Biochemist: This site on a bacterial MerR family transcriptional regulator mixes charged and greasy side chains where a helix runs into a loop. How can a nanobody satisfy the polar groups there while covering the nonpolar ones?

The target sequence is: MTQRRLSKAVGIGTASRLTDVEVHTLRYWEDEFGGLLDPIRTEGGQRRYRPEDIDLIERIKGLLRDEMLTIPGARRRLVEEAQAA

The starting nanobody is: QVQLQESGGGLVQPGGSLRLSCAASGSTSSINMMGWYRQTPGNQRELVATISDGGRTYYADSLKGRFTISRENAENTVYLQMNSLKPEDTAIYYCKYRLIRRGDIFDDYWGQGTQVTVSS

Predicted complex (target, then binder):
Amino acid sequence: MTQRRLSKAVGIGTASRLTDVEVHTLRYWEDEFGGLLDPIRTEGGQRRYRPEDIDLIERIKGLLRDEMLTIPGARRRLVEEAQAA
Amino acid sequence: QVQLQESGGGLVQPGGSLRLSCAASGSTSSINMMGWYRQTPGNQRELVATISDGGRTYYADSLKGRFTISRENAENTVYLQMNSLKPEDTAIYYCKYRLIRRGDIFDDYWGQGTQVTVSS
Repeated sequence: MTQRRLSKAVGIGTASRLTDVEVHTLRYWEDEFGGLLDPIRTEGGQRRYRPEDIDLIERIKGLLRDEMLTIPGARRRLVEEAQAA
Repeated sequence: QVQLQESGGGLVQPGGSLRLSCAASGSTSSINMMGWYRQTPGNQRELVATISDGGRTYYADSLKGRFTISRENAENTVYLQMNSLKPEDTAIYYCKYRLIRRGDIFDDYWGQGTQVTVSS
């Protein structure tokens, strides 16, 4: 990972503000959507969210909060979308 | 426990209208979402529309403004106004209630369904 790529990544507090998703929910989604939502970790253990991680958080919001899918259902939808691309 | 009572289904000619209702009772919460789904034989339930406790709505793209979801919070009741009905709208329509606990932790409840039949 180059330093320029890391400079576009944001911490969890900024990711929370950008997406309007609470910090504890972002941590929960990291657990539930492992393998899909995998933010970078610094040496100090802090999460860094790249622009594509922010886009995925917005997609998860739509699946859970607009379409009212279950978390397993949303995970299946995301896997299917990734395989079709 | 949340119980859902659906009503308003029936037989209607193409181009006609129906209004579905669903009342939630029991251990409800002011922090919730409600919605309508439909199912034809051999297929998965598909989204029709959802509405949050604050009134934010979401619709499946295929409906193109023919259906309107609304709610009455004092009665924990959601409505689906269906206009310009087509034979392909024939399905069992299910009410869904989502009780929202901390974060995105949910308890989901489904109604028994109400049949809508659109035929010439």

Structural biologist: It begins by gathering around target Met68, against which binder Met33, Thr50, Lys96 and Arg98 all rest. Binder Tyr37, Leu47, Arg56 and Tyr58 cover target Asp66 and Glu67, while CDR3 reaches the helix bearing target His24, Thr25 and Tyr28. Numbering is sequential along each chain and follows no antibody scheme. Every structure here, and every verdict on whether an edit strengthens, weakens or maintains binding, is computed rather than measured.

Biochemist: Each step edits the best design so far, the parent. What comes of lysine in place of Arg98, in CDR3?

Structural biologist: It gives a far poorer predicted binder. Arg98 lies against target Met68 and hydrogen bonds to the backbone of target Leu64, Met68 and Leu69. The variant has no reliable placement, but I infer that lysine's single amine cannot span acceptors the way a broad guanidinium group can.

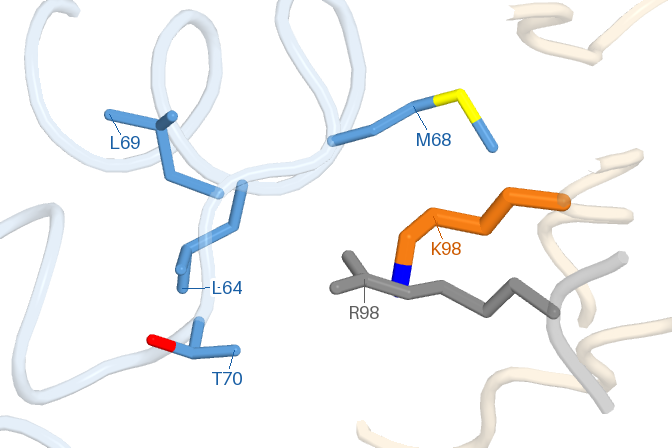
Lysine in place of Arg98 near target Leu64, Met68, Leu69 and Thr70, with the old side chain gray, the new one orange and target residues blue. These views use one predicted model apiece and draw its polar contacts as dashes; the text follows the consensus of the predictions, so the two can differ.

Biochemist: And that lysine together with serine in place of Thr50, in CDR2, and leucine in place of Ile105, in CDR3?

Structural biologist: Binding is again predicted to be much weaker. In the parent, Thr50 bonds to the backbone of target Asp66 and touches Met68, while Ile105 leans on target Tyr28. The new contacts are uncertain. Losing Arg98 could be explanation enough, and the other edits fail to rescue it.

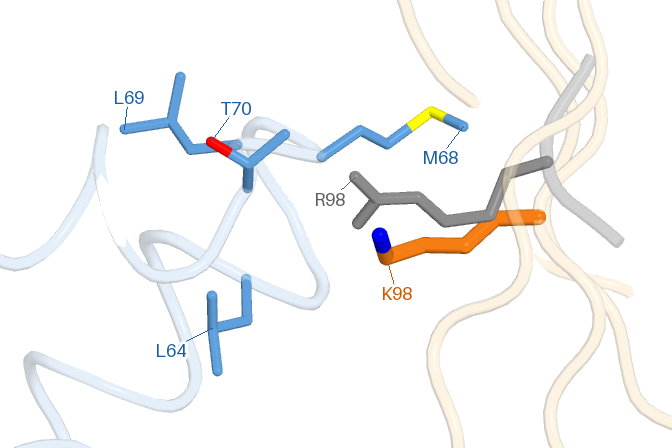
Lysine in place of Arg98 in the combined variant, beside target Leu64, Met68, Leu69 and Thr70.

Biochemist: What about tryptophan in place of Lys96, in CDR3?

Structural biologist: That is expected to hurt badly. Lys96 rests on target Met68 and hydrogen bonds to its backbone. Tryptophan yields no trustworthy complex, perhaps because its rigid double ring is too large for this space.

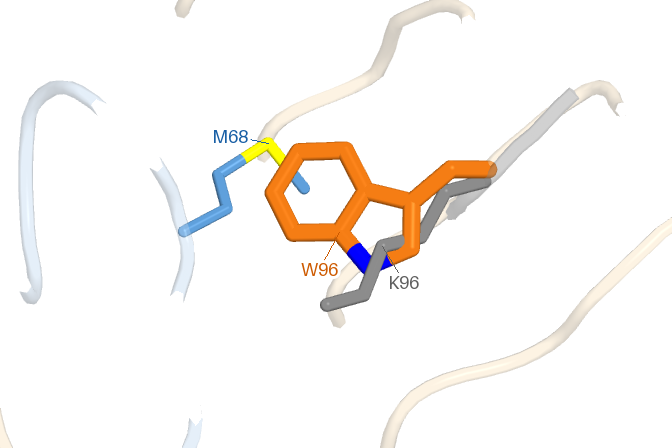
Tryptophan in place of Lys96, laid onto the parent's pose beside target Met68.

Biochemist: In CDR1, glutamine in place of Met34?

Structural biologist: The variant is less likely to bind, by the model. Met34 only grazes target Met68 and the new arrangement is unclear, so contacts explain little. This position usually faces a nanobody's core, where a polar amide might unsettle the fold.

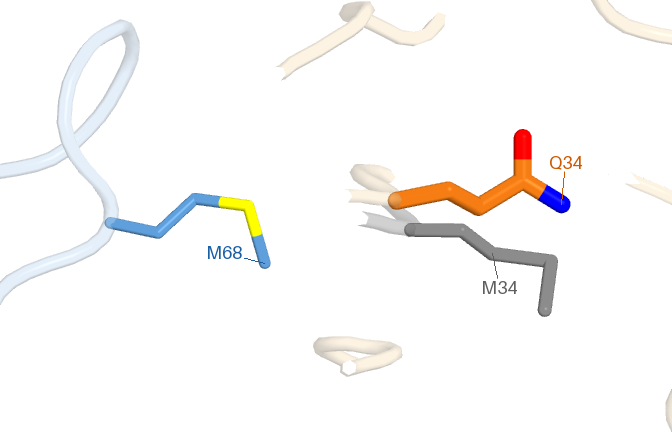
Glutamine in place of Met34, with target Met68.

Biochemist: Suppose a step puts tyrosine in place of Arg56, in CDR2, and lysines in place of Arg102 and Gly103, in CDR3.

Structural biologist: The result is a poorer predicted binder. Arg56 forms a salt bridge with target Asp66, Arg102 lies against target His24, and Gly103 brushes target His24 and Thr25. Neutral tyrosine cannot keep that bridge, but with no dependable structure and simultaneous edits, the blame stays unassigned.

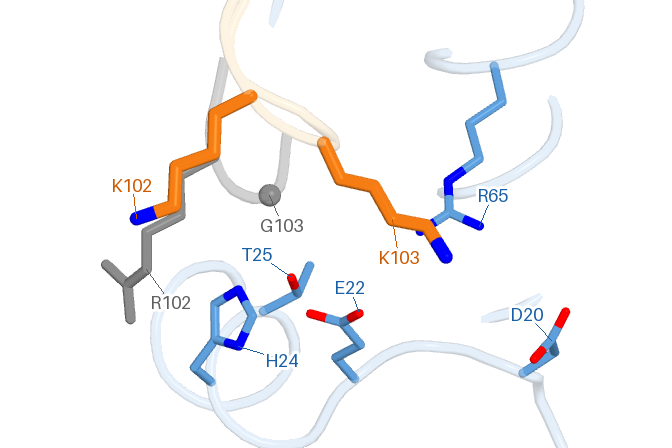
Lysines in place of Arg102 and Gly103, near target residues including His24, Thr25 and Arg65.

Biochemist: How about serine in place of Thr50, glycine in place of Arg56 and leucine in place of Gly103?

Structural biologist: Together they are expected to hurt. Glycine gives up the bridge to target Asp66, serine removes a methyl group from a residue touching target Met68, and leucine adds bulk near target His24 and Thr25. Any of these might matter, and the variant cannot be placed with confidence.

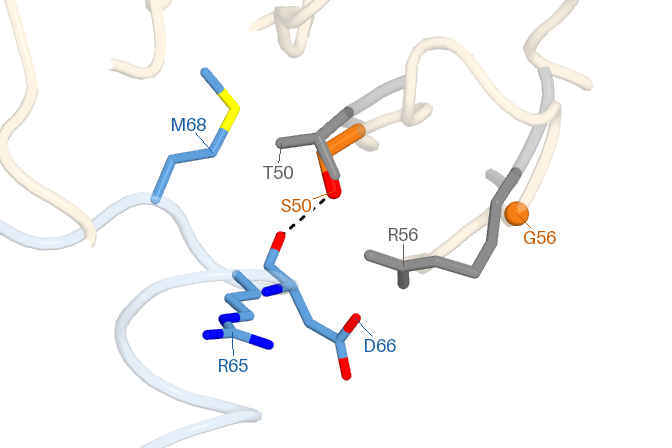
Serine in place of Thr50 and glycine in place of Arg56, with target Arg65, Asp66 and Met68.

Biochemist: What about valine in place of Lys96?

Structural biologist: That design is predicted to bind more tightly and becomes the parent. Valine loses the backbone hydrogen bond but still nestles against target Met68. Given the tryptophan result, I infer that a compact nonpolar group suits this spot, covering the methionine without crowding it or burying a charge.

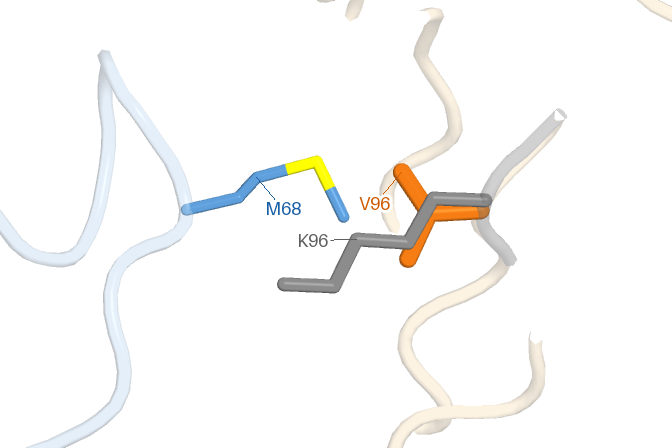
Valine in place of Lys96, beside target Met68.

Biochemist: With Val96 carried forward, what does glycine in place of Asp104, in CDR3, do?

Structural biologist: It weakens predicted binding. In this parent, Asp104 sits against target Thr25 and Tyr28, which glycine hardly reaches. The lost packing seems to go uncompensated in this version of the loop.

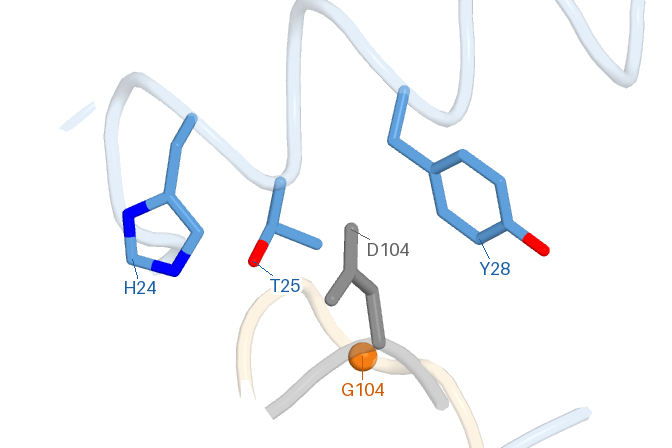
Glycine in place of Asp104, with target His24, Thr25 and Tyr28.

Biochemist: And lysine in place of Arg98, now alongside Val96?

Structural biologist: By the model, it is far less likely to bind. Arg98 still grips the backbone of target Leu64, Met68 and Leu69 in the parent, and with lysine no convincing complex emerges. Positive charge alone appears insufficient in either background.

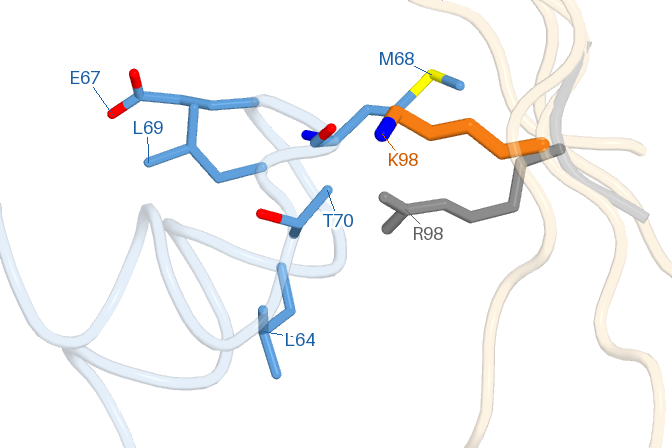
Lysine in place of Arg98, laid onto the parent's pose near target Leu64, Glu67, Met68, Leu69 and Thr70.

Biochemist: Next door, asparagine in place of Tyr97?

Structural biologist: That makes a much poorer predicted binder. Tyr97 has only glancing contact with target Met68, and the variant's placement is unresolved, so contacts don't account for the loss. The ring may support the nanobody structure that positions Val96 and Arg98.

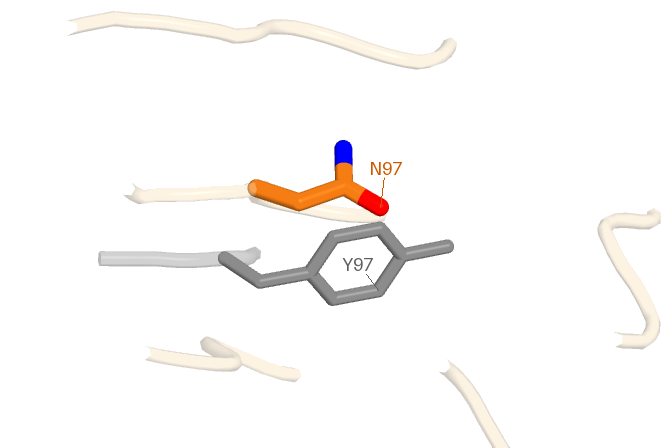
Asparagine in place of Tyr97, with no target residue close enough to draw.

Biochemist: What follows from arginine in place of Met33, in CDR1?

Structural biologist: Predicted binding is about unchanged, so the parent keeps methionine. Arginine preserves the packing on target Arg65 and Met68, adding a hydrogen bond to the Arg65 backbone and a salt bridge with target Asp66. The cost of stripping water from those groups may cancel the gain.

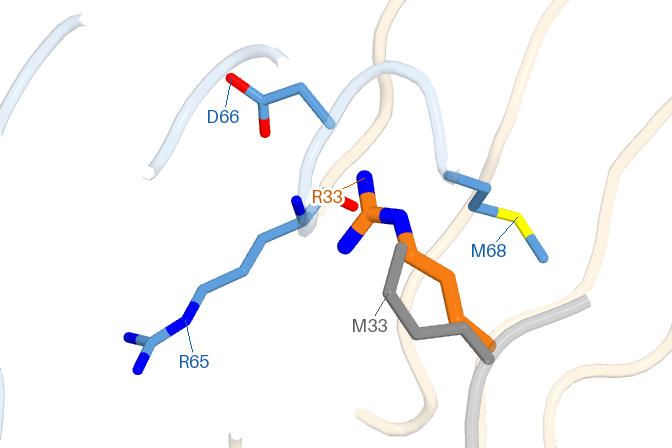
Arginine in place of Met33, with target Arg65, Asp66 and Met68.

Biochemist: Take tyrosine in place of Arg56, histidine in place of Tyr58, also in CDR2, and tyrosine in place of Arg98.

Structural biologist: That set is expected to hurt greatly. In this parent, Arg56 pairs with target Asp66 and bonds to the backbone of target Arg65, while Tyr58 covers target Asp66 and Glu67. The new contacts are unknown. Tyrosine cannot reproduce Arg98's array of hydrogen bond donors, making it a likely culprit, though the step doesn't isolate it.

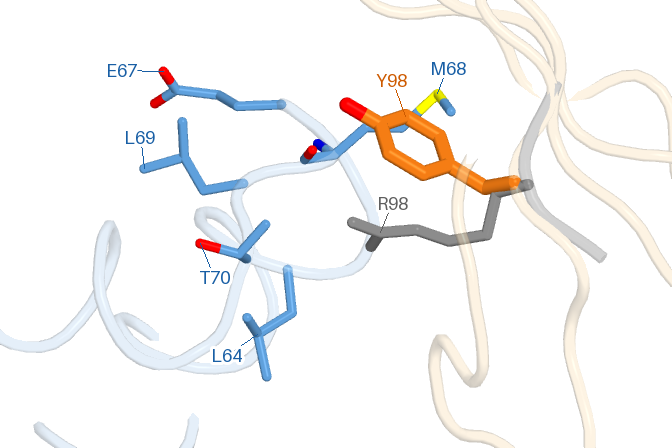
Tyrosine in place of Arg98, laid onto the parent's pose near target Leu64, Glu67, Met68, Leu69 and Thr70.

Biochemist: What of proline in place of Thr50, threonine in place of Val96 and, also in CDR3, glutamate in place of Asp108?

Structural biologist: The variant is predicted to bind far more weakly, and its position on the target is doubtful. Proline lacks Thr50's hydroxyl for bonding to the target Asp66 backbone and may distort the strand. Threonine brings polarity to where valine meets target Met68. Asp108 merely skims target Met68 and Thr70. Their effects can't be separated.

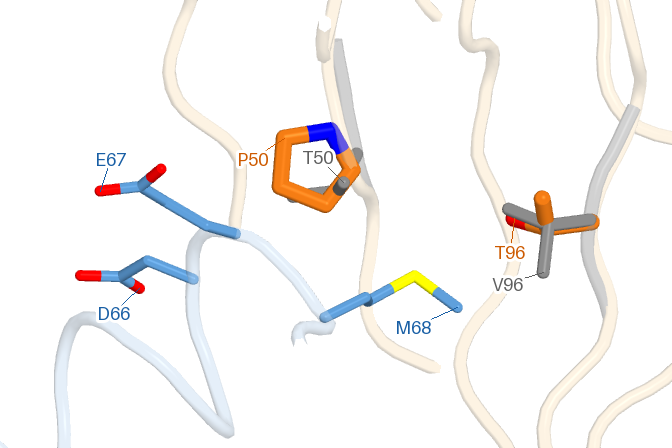
Proline in place of Thr50 and threonine in place of Val96, laid onto the parent's pose with target Asp66, Glu67 and Met68.

Biochemist: And serine in place of Asp53, in CDR2, with glutamate in place of Arg102 and arginine in place of Ile105?

Structural biologist: This is a better predicted binder, and all three edits pass into the new parent. None of the replaced residues touches the target steadily in the outgoing parent, and neither Ser53 nor Glu102 does afterward. Arg105, however, settles against target Tyr28, and binder Asp104 gains a hydrogen bond to target Thr25. Arginine often pairs well with aromatic rings, but the credit belongs to the set.

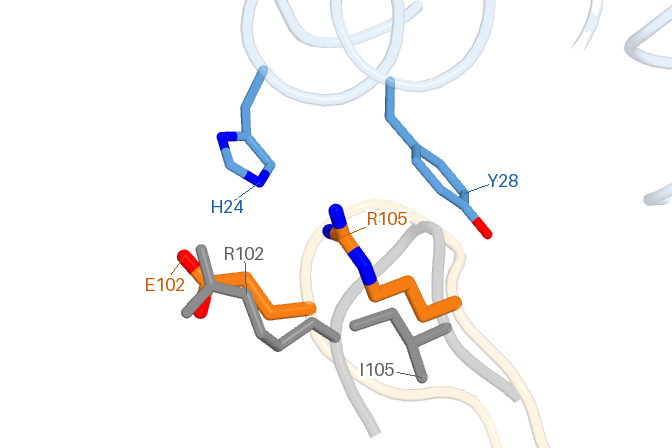
Arginine in place of Ile105 and glutamate in place of Arg102, with target His24 and Tyr28.

Biochemist: On that parent, what does glycine in place of Asp104 do?

Structural biologist: Here it is expected to help, and it is kept. Asp104 gives up its packing and hydrogen bond with target Thr25 and a salt bridge with target Arg65, and glycine scarcely meets Thr25 or Tyr28. Yet binder Phe106 gains contact with target Ile71. Since the same edit hurt earlier, I infer that glycine's flexibility pays only when the surrounding loop can resettle usefully.

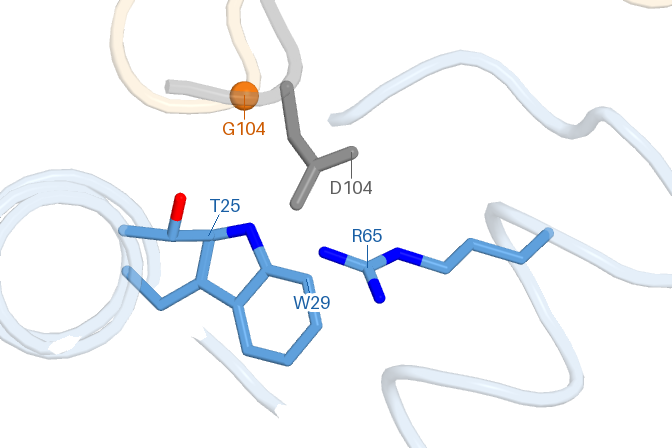
Glycine in place of Asp104, with target Thr25, Trp29 and Arg65.

Biochemist: How about methionine in place of Leu99, in CDR3?

Structural biologist: By the model, it is about as likely to bind, so leucine stays. Neither side chain keeps a lasting contact with the target, which fits a neutral exchange of similar nonpolar groups.

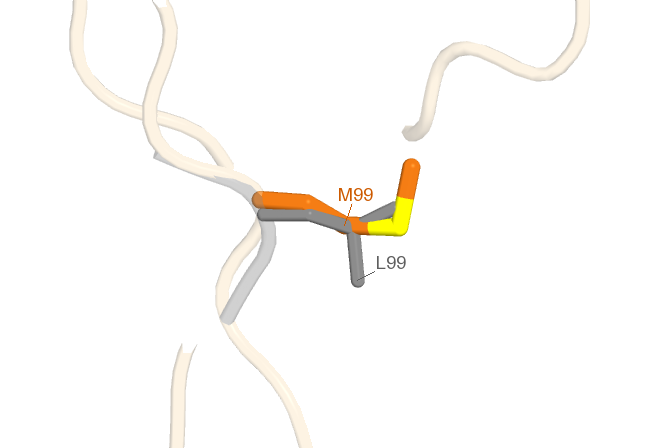
Methionine in place of Leu99, with no target residue close enough to draw.

Biochemist: Which design comes out best overall?

Structural biologist: The one carrying Ser53, Val96, Glu102, Gly104 and Arg105. It is a far better predicted binder than the start, with moderate confidence in its modelled interface.

Its sequence is: QVQLQESGGGLVQPGGSLRLSCAASGSTSSINMMGWYRQTPGNQRELVATISSGGRTYYADSLKGRFTISRENAENTVYLQMNSLKPEDTAIYYCVYRLIREGGRFDDYWGQGTQVTVSS

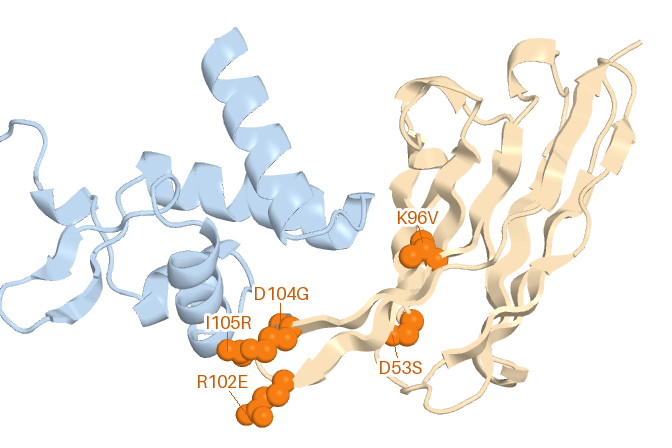
The whole final complex, with the target pale blue, the binder pale orange and side chains that differ from the start as orange spheres.

Biochemist: So what does this target want from a binder?

Structural biologist: The predictions favor arginine at binder position 98, bonding to the backbone of target Leu64, Met68 and Leu69, with compact, nonpolar Val96 joining Met33 and Thr50 around target Met68. The acidic target pair, Asp66 and Glu67, is met by binder Arg56's charge, backbone hydrogen bonds from Tyr37 and Thr50, and packing from Leu47 and Tyr58, though none of those is tested alone. In CDR3, the favored arrangement puts Arg105 on target Tyr28, Phe106 on target Ile71 and the Gly103 backbone on target Thr25, with Gly104 helping only once Ser53, Glu102 and Arg105 are present.

They argue against lysine at 98, tryptophan's bulk at 96, and polar amides in place of Met34 or Tyr97, even though those two hardly touch the target. Extra polar contacts, like those of arginine at 33, need not improve predicted binding.